Engineer: The target is a MarR family transcriptional regulator from Devosia: MAVLDLKHLPGHLARRFHQISTTLFDVEMSRVGLVLTPVQFAALVALRDRPDVDQATLAATIAYDRTTIGGVIDRLAEKGMVERNADPSDRRCKRLKLAPAGRDALAIAEPLVARSQQELVSSLSATEQEQLLGLMQKVVDALGDKSRTSRSH

The starting binder is a nanobody: QVQLQESGGGLVQAGGSLRLSCAASGRTFSNIARGWFRQAPGKEREFVAAVQWEGGPIYNADSVKGRFTISRDNAKNTVSLQMNSLKPEDTAVYYCAAWRTYPSSSPFTIYWGQGTQVTVSS

Co-folded model of the target and the binder:
């Protein structure tokens, strides 16, 4: 028997919670035949809300690993959902924007993602949902800078 | 290439019904979803309903739940939207749409019809 009781560790519970959230997300995407991951969806939302950002800004906005965000963007570009354009003032810099296909995919995905999140917390009362979100937000607000991996430089 | 043609739009009194139809022609795939979107003046395009190539309806927007029913006839390559208990808020251009549903290295593509006007008078 392990000395450490994993089921009482906040990090372990958060990982299991995230796995459930991802599963529910994937079910909804499968219903409509979209091939999107949660991080790809987050990137599309961020670009809709804040266009013409560079890759590093996008990674920061969605709290994703800077060293692997390029692969996320590559997949979205392959799908025709995101465009990379050279910055006229700095040709080494690429600006990202949401393509029409990405806007269309979001119109389909967004209401379904909202449904998945309601299902995720559906076993909780309204009061418990407020408490859960408040406590999670409190931790994120206090320690959010430490969520980036040490591999991202 | 998929070509989509809507029909059945028009003017109707509140509380009435309309049935929209969408015929598809051109290249067909077994892995295509079909759906309806609508766009009211000054608003963004809203996803209304969808159905997979096989199986039943896969989505209905909360705003039309219980009032609109999507159905398909694979033999005629058509998709229909039965709209009951229509409200003035349902006034919009309705677009038929189709998109490929399998993962691939191909770009995501949605095929749009030209749209059909539905006007619900109060």
């Amino acid at each position: 028997m392990a000395v450490l009781d994993l089921k009482h560790l906040p990090g372990h519970l958060a990982r299991r919670f995230h796995q459930i959230s991802t599963t529910l997300f994937d079910v909804e995407m499968s219903r409509v035949g979209l091939v999107l991951t949660p991080v790809q969806f987050a990137a599309l939302v961020a670009l809709r809300d804040r266009p013409d950002v560079d890759q590093a800004t996008l990674a920061a906005t969605i709290a994703y690993d800077r060293t692997t965000i390029g692969g996320v963007i590559d997949r979205l570009a392959e799908k025709g959902m995101v465009e990379r354009n050279a910055d006229p003032s700095d040709r080494r810099c690429k600006r990202l924007k949401l393509a029409p296909a990405g806007r269309d995919a979001l119109a389909i995905a967004e209401p379904l993602v909202a449904r998945s999140q309601q299902e995720l917390v559906s076993s909780l009362s309204a009061t418990e949902q407020e408490q859960l979100l408040g406590l999670m937000q409190k931790v994120v607000d206090a320690l959010g800078d430490k969520s980036r991996t040490s591999r991202s430089h | 290439q998929v070509q989509l043609q809507e029909s059945g739009g028009g003017l109707v009194q509140a509380g009435g019904s309309l049935r929209l139809s969408c015929a598809a022609s051109g290249r067909t795939f077994s892995n295509i979803a079909r759906g309806w979107f609508r766009q009211a003046p000054g608003k963004e395009r809203e996803f209304v309903a969808a159905v997979q190539w096989e199986g039943g309806p896969i989505y209905n927007a909360d705003s039309v739940k219980g009032r609109f029913t999507i159905s398909r006839d694979n033999a005629k390559n058509t998709v229909s939207l039965q709209m009951n208990s229509l409200k003035p808020e349902d006034t919009a251009v309705y677009y038929c749409a189709a998109w490929r549903t399998y993962p691939s290295s191909s770009p995501f593509t949605i095929y749009w019809g030209q749209g059909t006007q539905v006007t619900v008078s109060s």

Where do they meet?

Analyst: The site spans the target's helical residues around Val32, Lys79 and Ala101 to Arg115, plus loop residues Gly33 to Val35, Gly80 and Met81. The binder approaches with CDR2, CDR3 and part of its framework. Numbering is sequential along each chain, not an antibody scheme. All structures and binding effects here are computed, presumably reasonable estimates rather than measurements.

Engineer: What about arginine in place of Pro107 in CDR3? The proline grazes target Glu78, Lys79 and Gly80.

Analyst: That variant ranks better and becomes the reference, the design that further replacements build on. Arginine only skims the same residues, but binder Ile58 and Thr101 gain hydrogen bonds to target Arg115 and Gly33, while some packing is lost. Removing proline may let the loop settle differently.

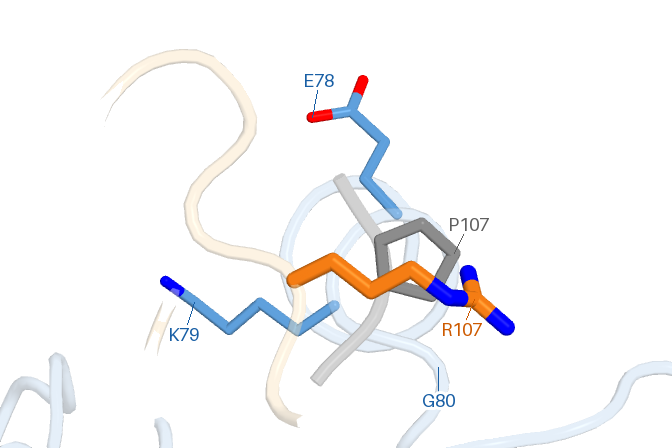
Arginine in place of Pro107 beside target Glu78, Lys79 and Gly80, with the old side chain gray, the new orange and the target blue. The close-ups each come from a single predicted structure, whose polar contacts are dashed; only those that persist from model to model count as bonds in the text.

Engineer: And threonine in place of Ile58 in CDR2? Isoleucine rests against target Arg31 and Val32, and its backbone bonds to Arg115.

Analyst: It is predicted to bind more weakly. Threonine keeps no lasting contact, probably being too small and polar to cover that patch.

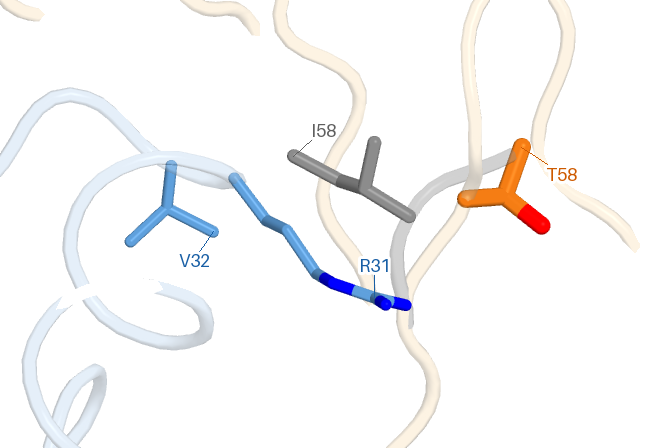
Threonine in place of Ile58, with target Arg31 and Val32.

Engineer: Take phenylalanine in place of Tyr59 in CDR2, with methionine in place of Phe108 in CDR3. Tyr59 touches target Pro111 and Leu112. Phe108 sits among target Leu34, Met81, Ala101, Asp104, Ala105 and Ile108, bonding backbone to backbone with Lys79.

Analyst: The pair ranks far worse. Phe59 meets target Arg31, Leu112 and Arg115, while methionine keeps only Leu34, Met81 and Ala105. Poorer filling of that mostly nonpolar pocket is plausible, but neither replacement is isolated.

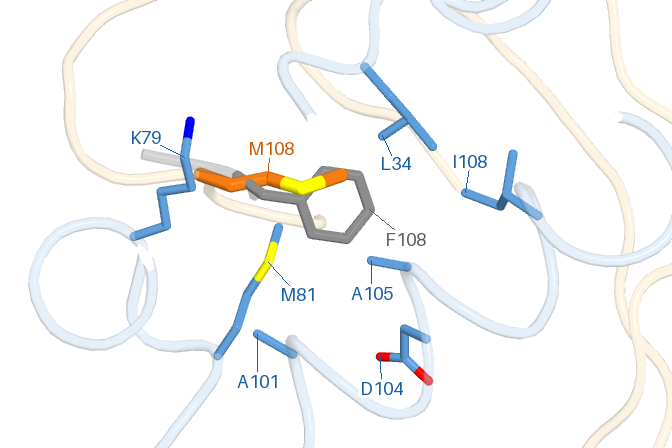
Methionine in place of Phe108, with target Leu34, Met81 and Ala105.

Engineer: What about just isoleucine in place of Phe108, in that same pocket?

Analyst: Predicted binding is far weaker, and no reliable pose emerges. A branched aliphatic chain apparently cannot stand in for a broad ring.

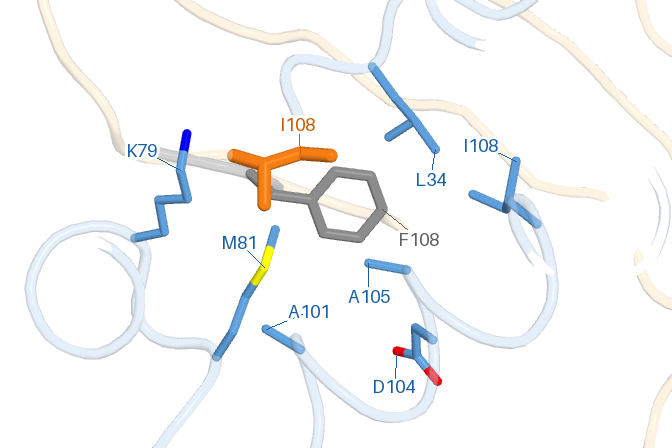
Isoleucine in place of Phe108, with target Leu34, Lys79 and Met81.

Engineer: And tryptophan in place of Gln52 in CDR2? Glutamine hydrogen-bonds to the backbone of target Arg31.

Analyst: This ranks far worse. The binder cannot be placed with confidence, perhaps because the rigid, bulky ring does not fit against the target's backbone.

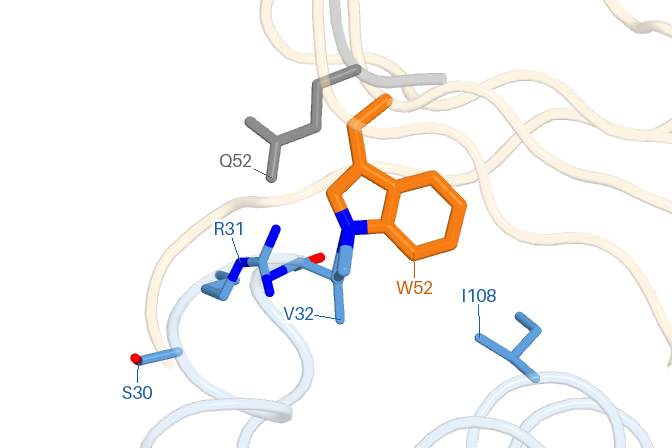
Tryptophan in place of Gln52, with target Ser30, Arg31 and Val32.

Engineer: Consider isoleucine in place of Gly56, which makes no stable contact from CDR2, with tryptophan in place of the pocket residue Phe108.

Analyst: The variant is predicted to bind more tightly, and both replacements enter the reference. Tryptophan keeps phenylalanine's contacts, Ile56 stays off the target, and binder Gln52 gains a bond to the backbone of target Ser30. The larger ring may fill the pocket better, though the credit cannot be assigned to either replacement.

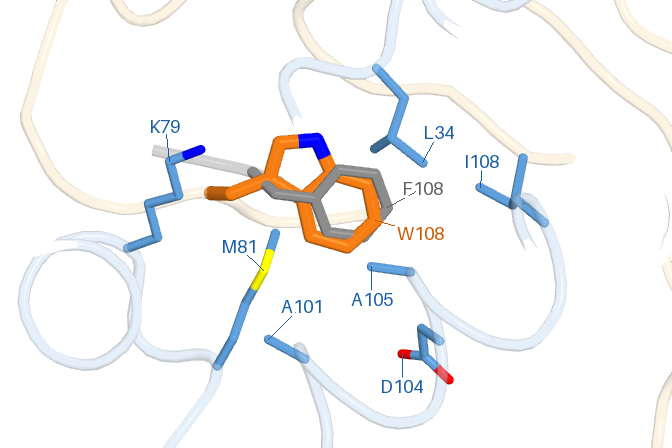
Tryptophan in place of Phe108, with target Leu34, Met81 and Ala105.

Engineer: What of valine in place of Phe29, a CDR1 residue with no regular target contact?

Analyst: The ranking is about the same, so the reference stands. Valine also lies away from the target, which probably explains it.

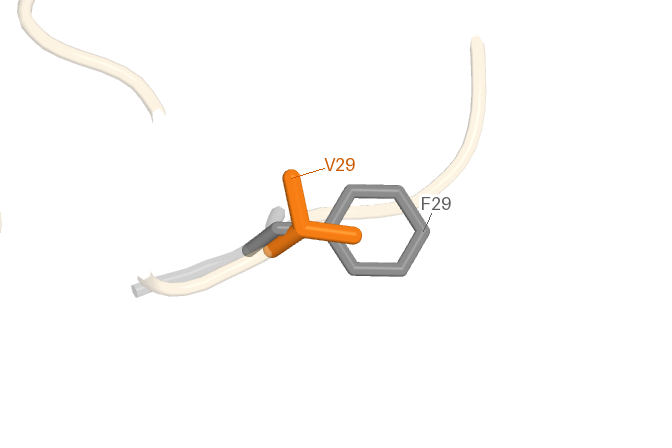
Valine in place of Phe29, with no target residue near enough to show.

Engineer: And arginine in place of Gln52, which now bonds to the target backbone at Ser30 and Arg31?

Analyst: Predicted binding hardly changes, and glutamine stays. Arginine keeps the Ser30 bond and leans on target Gly33. Another long, flexible polar chain seems able to do the job.

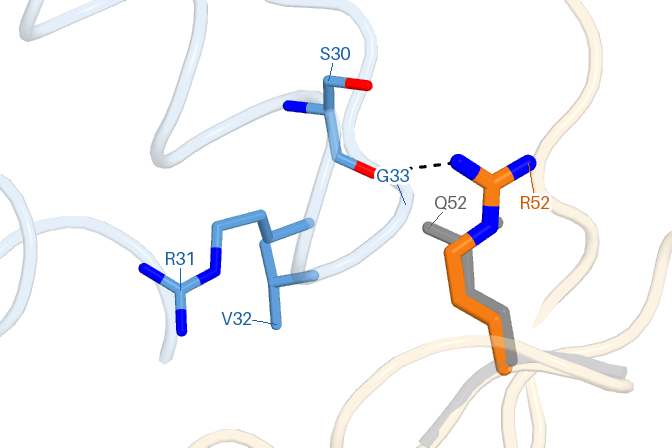
Arginine in place of Gln52, with target Ser30, Arg31 and Gly33.

Engineer: How about threonine in place of Ala33 in CDR1? Alanine just brushes target Val32.

Analyst: It ranks better and joins the reference. Threonine touches target Val32 and Gly33 only lightly, but binder Thr101 and Ser106 gain bonds to the backbones of target Gly33 and Glu78. The benefit may be indirect, through the positioning of CDR3.

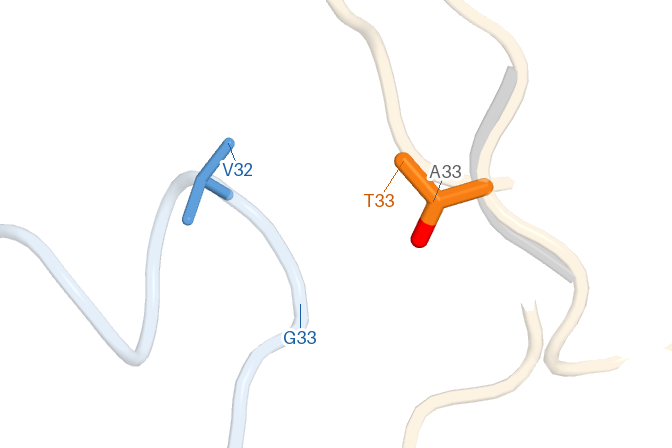
Threonine in place of Ala33, with target Val32 and Gly33.

Engineer: And asparagine in place of Trp108, which occupies the pocket by target Leu34 and Met81?

Analyst: Much weaker binding is predicted, with no dependable pose. A small polar amide presumably leaves the nonpolar pocket unfilled.

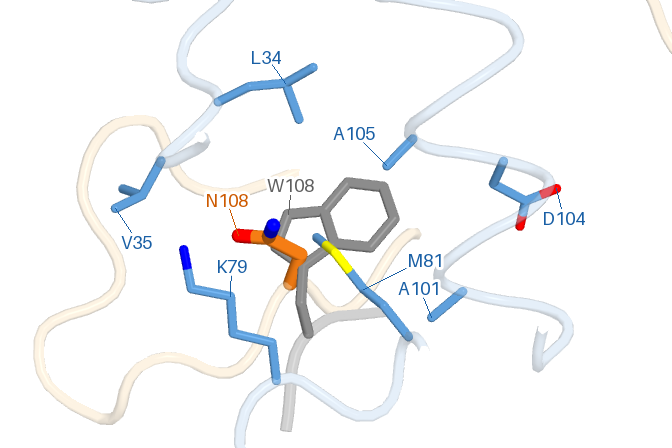
Asparagine in place of Trp108, with target Leu34, Met81 and Ala105.

Engineer: What about asparagine in place of Gln52, the partner of target Ser30 and Arg31?

Analyst: That ranks worse. The pose shifts, asparagine bonds to target Asp104 instead, and contacts with target Pro111, Leu112 and Arg115 are lost. One methylene shorter, the amide probably cannot reach its former partners.

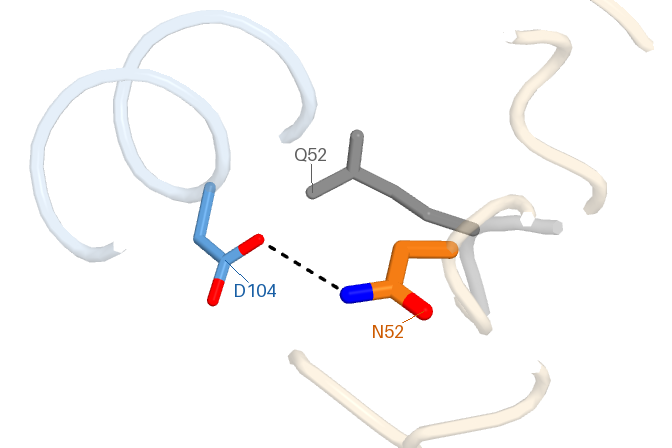
Asparagine in place of Gln52, with target Asp104 and the old binder overlaid on the new pose.

Engineer: And glycine in place of Thr28 in CDR1, which has no persistent target contact?

Analyst: It ranks about level and is not kept. Glycine makes no contact either, so this side chain seems to matter little.

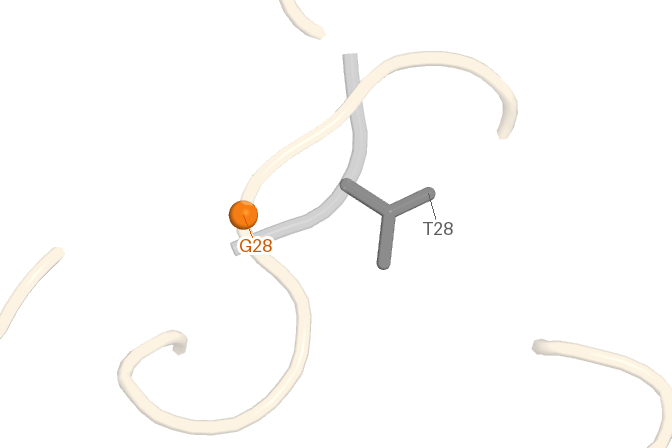
Glycine in place of Thr28, with no target residue within drawing range.

Engineer: What about glycine in place of Pro103 in CDR3, also without a lasting contact?

Analyst: Predicted binding is essentially unchanged, and proline stays. Glycine remains clear of the target. Neighbouring residues lose contacts with target Gly33, Val35 and Glu78, and the contacts do not explain why that costs so little.

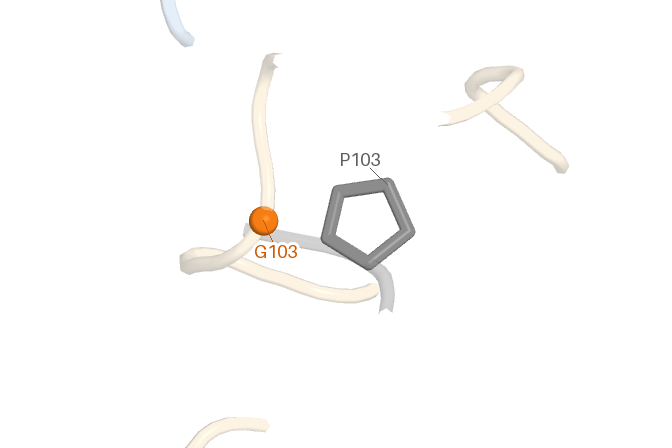
Glycine in place of Pro103, with the old binder overlaid on the new pose and no target residue nearby.

Engineer: And tyrosine in place of Thr101 in CDR3? Threonine lies against target Gly33 and bonds to its backbone.

Analyst: The two rank about equally, so threonine remains. Tyrosine rests on target Val35, and binder Trp108 picks up a bond to Gly33 as Trp99 loses one. Gains and losses may cancel.

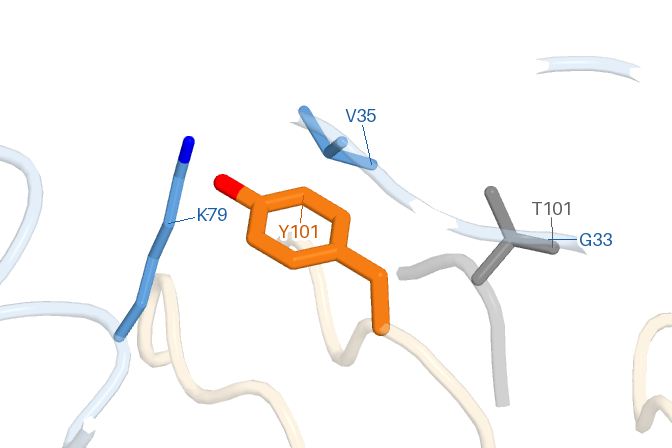
Tyrosine in place of Thr101, with target Gly33, Val35 and Lys79.

Engineer: Take asparagine in place of Ser106 with phenylalanine in place of Trp108. In CDR3, the serine bonds to the backbone of target Glu78, and the tryptophan fills the pocket.

Analyst: No clear change in binding is predicted, and the reference holds. Asparagine touches and bonds to target Lys79. Phenylalanine keeps the backbone bond and most of the pocket, losing target Asp104 and Ile108. Either ring seems workable, although asparagine could be masking a loss.

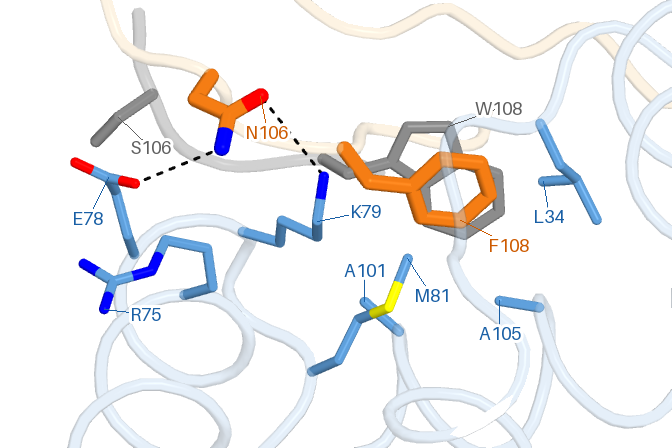
Asparagine in place of Ser106 and phenylalanine in place of Trp108, with target Glu78, Lys79 and Met81.

Engineer: What about glutamine in place of Tyr102, a CDR3 residue lying against target Val35?

Analyst: It ranks much the same and is not adopted. Glutamine scarcely reaches Val35, suggesting that this contact contributes little.

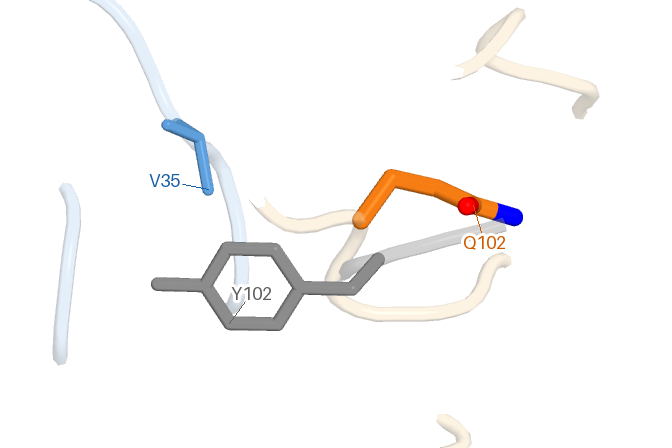
Glutamine in place of Tyr102, with target Val35.

Engineer: And serine in place of Trp108, with its pocket contacts and backbone bond to target Lys79?

Analyst: The variant ranks far worse and yields no trustworthy pose. Serine could in principle make the same backbone bond, so the missing ring is the likely cause.

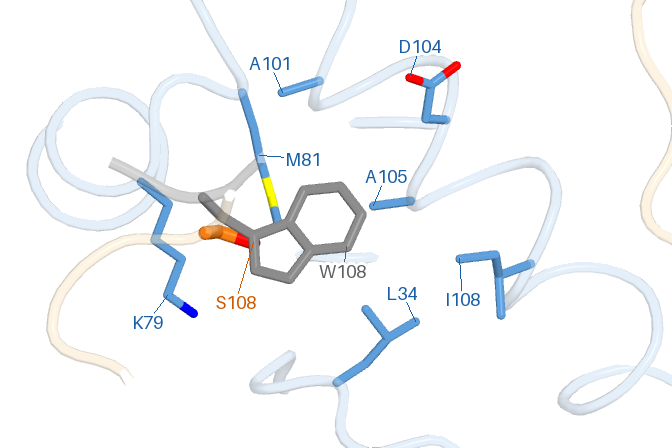
Serine in place of Trp108, with target Leu34, Lys79 and Met81.

Engineer: Consider phenylalanine in place of Trp99 with asparagine in place of Thr101, both in CDR3. Tryptophan touches target Ile108 and bonds to the backbones of Val32 and Gly33, while threonine touches and bonds to Gly33.

Analyst: Predicted binding stays about level, so neither is kept. Phenylalanine presses against target Val32 and Ile108, and asparagine only grazes Gly33. Both positions lose their hydrogen bonds, as does binder Gln52. New contacts from binder Thr33 to target Arg31 and Val32 may compensate.

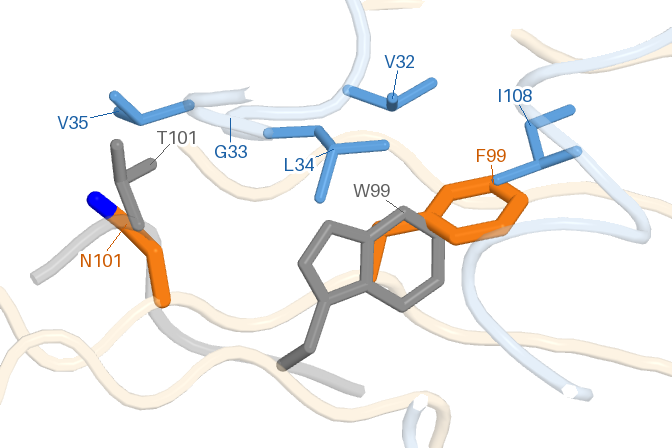
Phenylalanine in place of Trp99 and asparagine in place of Thr101, with target Val32, Gly33 and Ile108.

Engineer: Which design comes out best overall?

Analyst: The one carrying Thr33, Ile56, Arg107 and Trp108. It ranks far better than the start, and its interface is predicted with confidence: QVQLQESGGGLVQAGGSLRLSCAASGRTFSNITRGWFRQAPGKEREFVAAVQWEGIPIYNADSVKGRFTISRDNAKNTVSLQMNSLKPEDTAVYYCAAWRTYPSSSRWTIYWGQGTQVTVSS

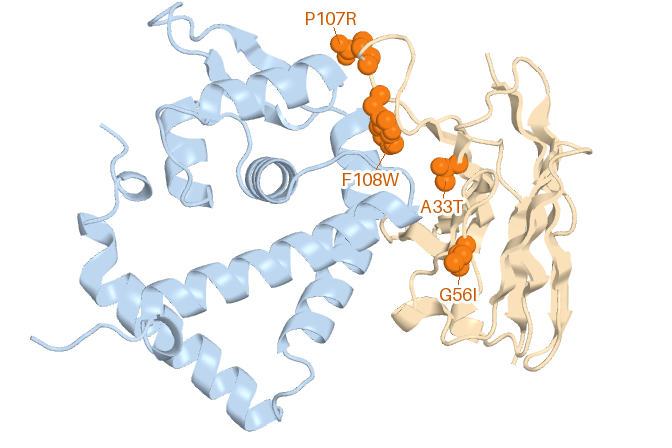
The final complex, target pale blue and binder pale orange, with side chains that differ from the start as orange spheres.

Engineer: So what does this target want from a binder?

Analyst: Above all, the predictions favor an aromatic ring, tryptophan or phenylalanine, at binder position 108, seated by target Leu34 and Met81 with a backbone bond to Lys79. They also favor a long, flexible hydrogen-bond donor at binder position 52, glutamine or arginine, and nonpolar isoleucine at 58 against target Arg31 and Val32. Binder Arg107 and Thr33 help, apparently indirectly, while positions 28, 29 and 101 to 103 tolerate the replacements tried. The choices to avoid in the binder are aliphatic or small polar residues at 108, tryptophan or the shorter asparagine at 52, and threonine at 58.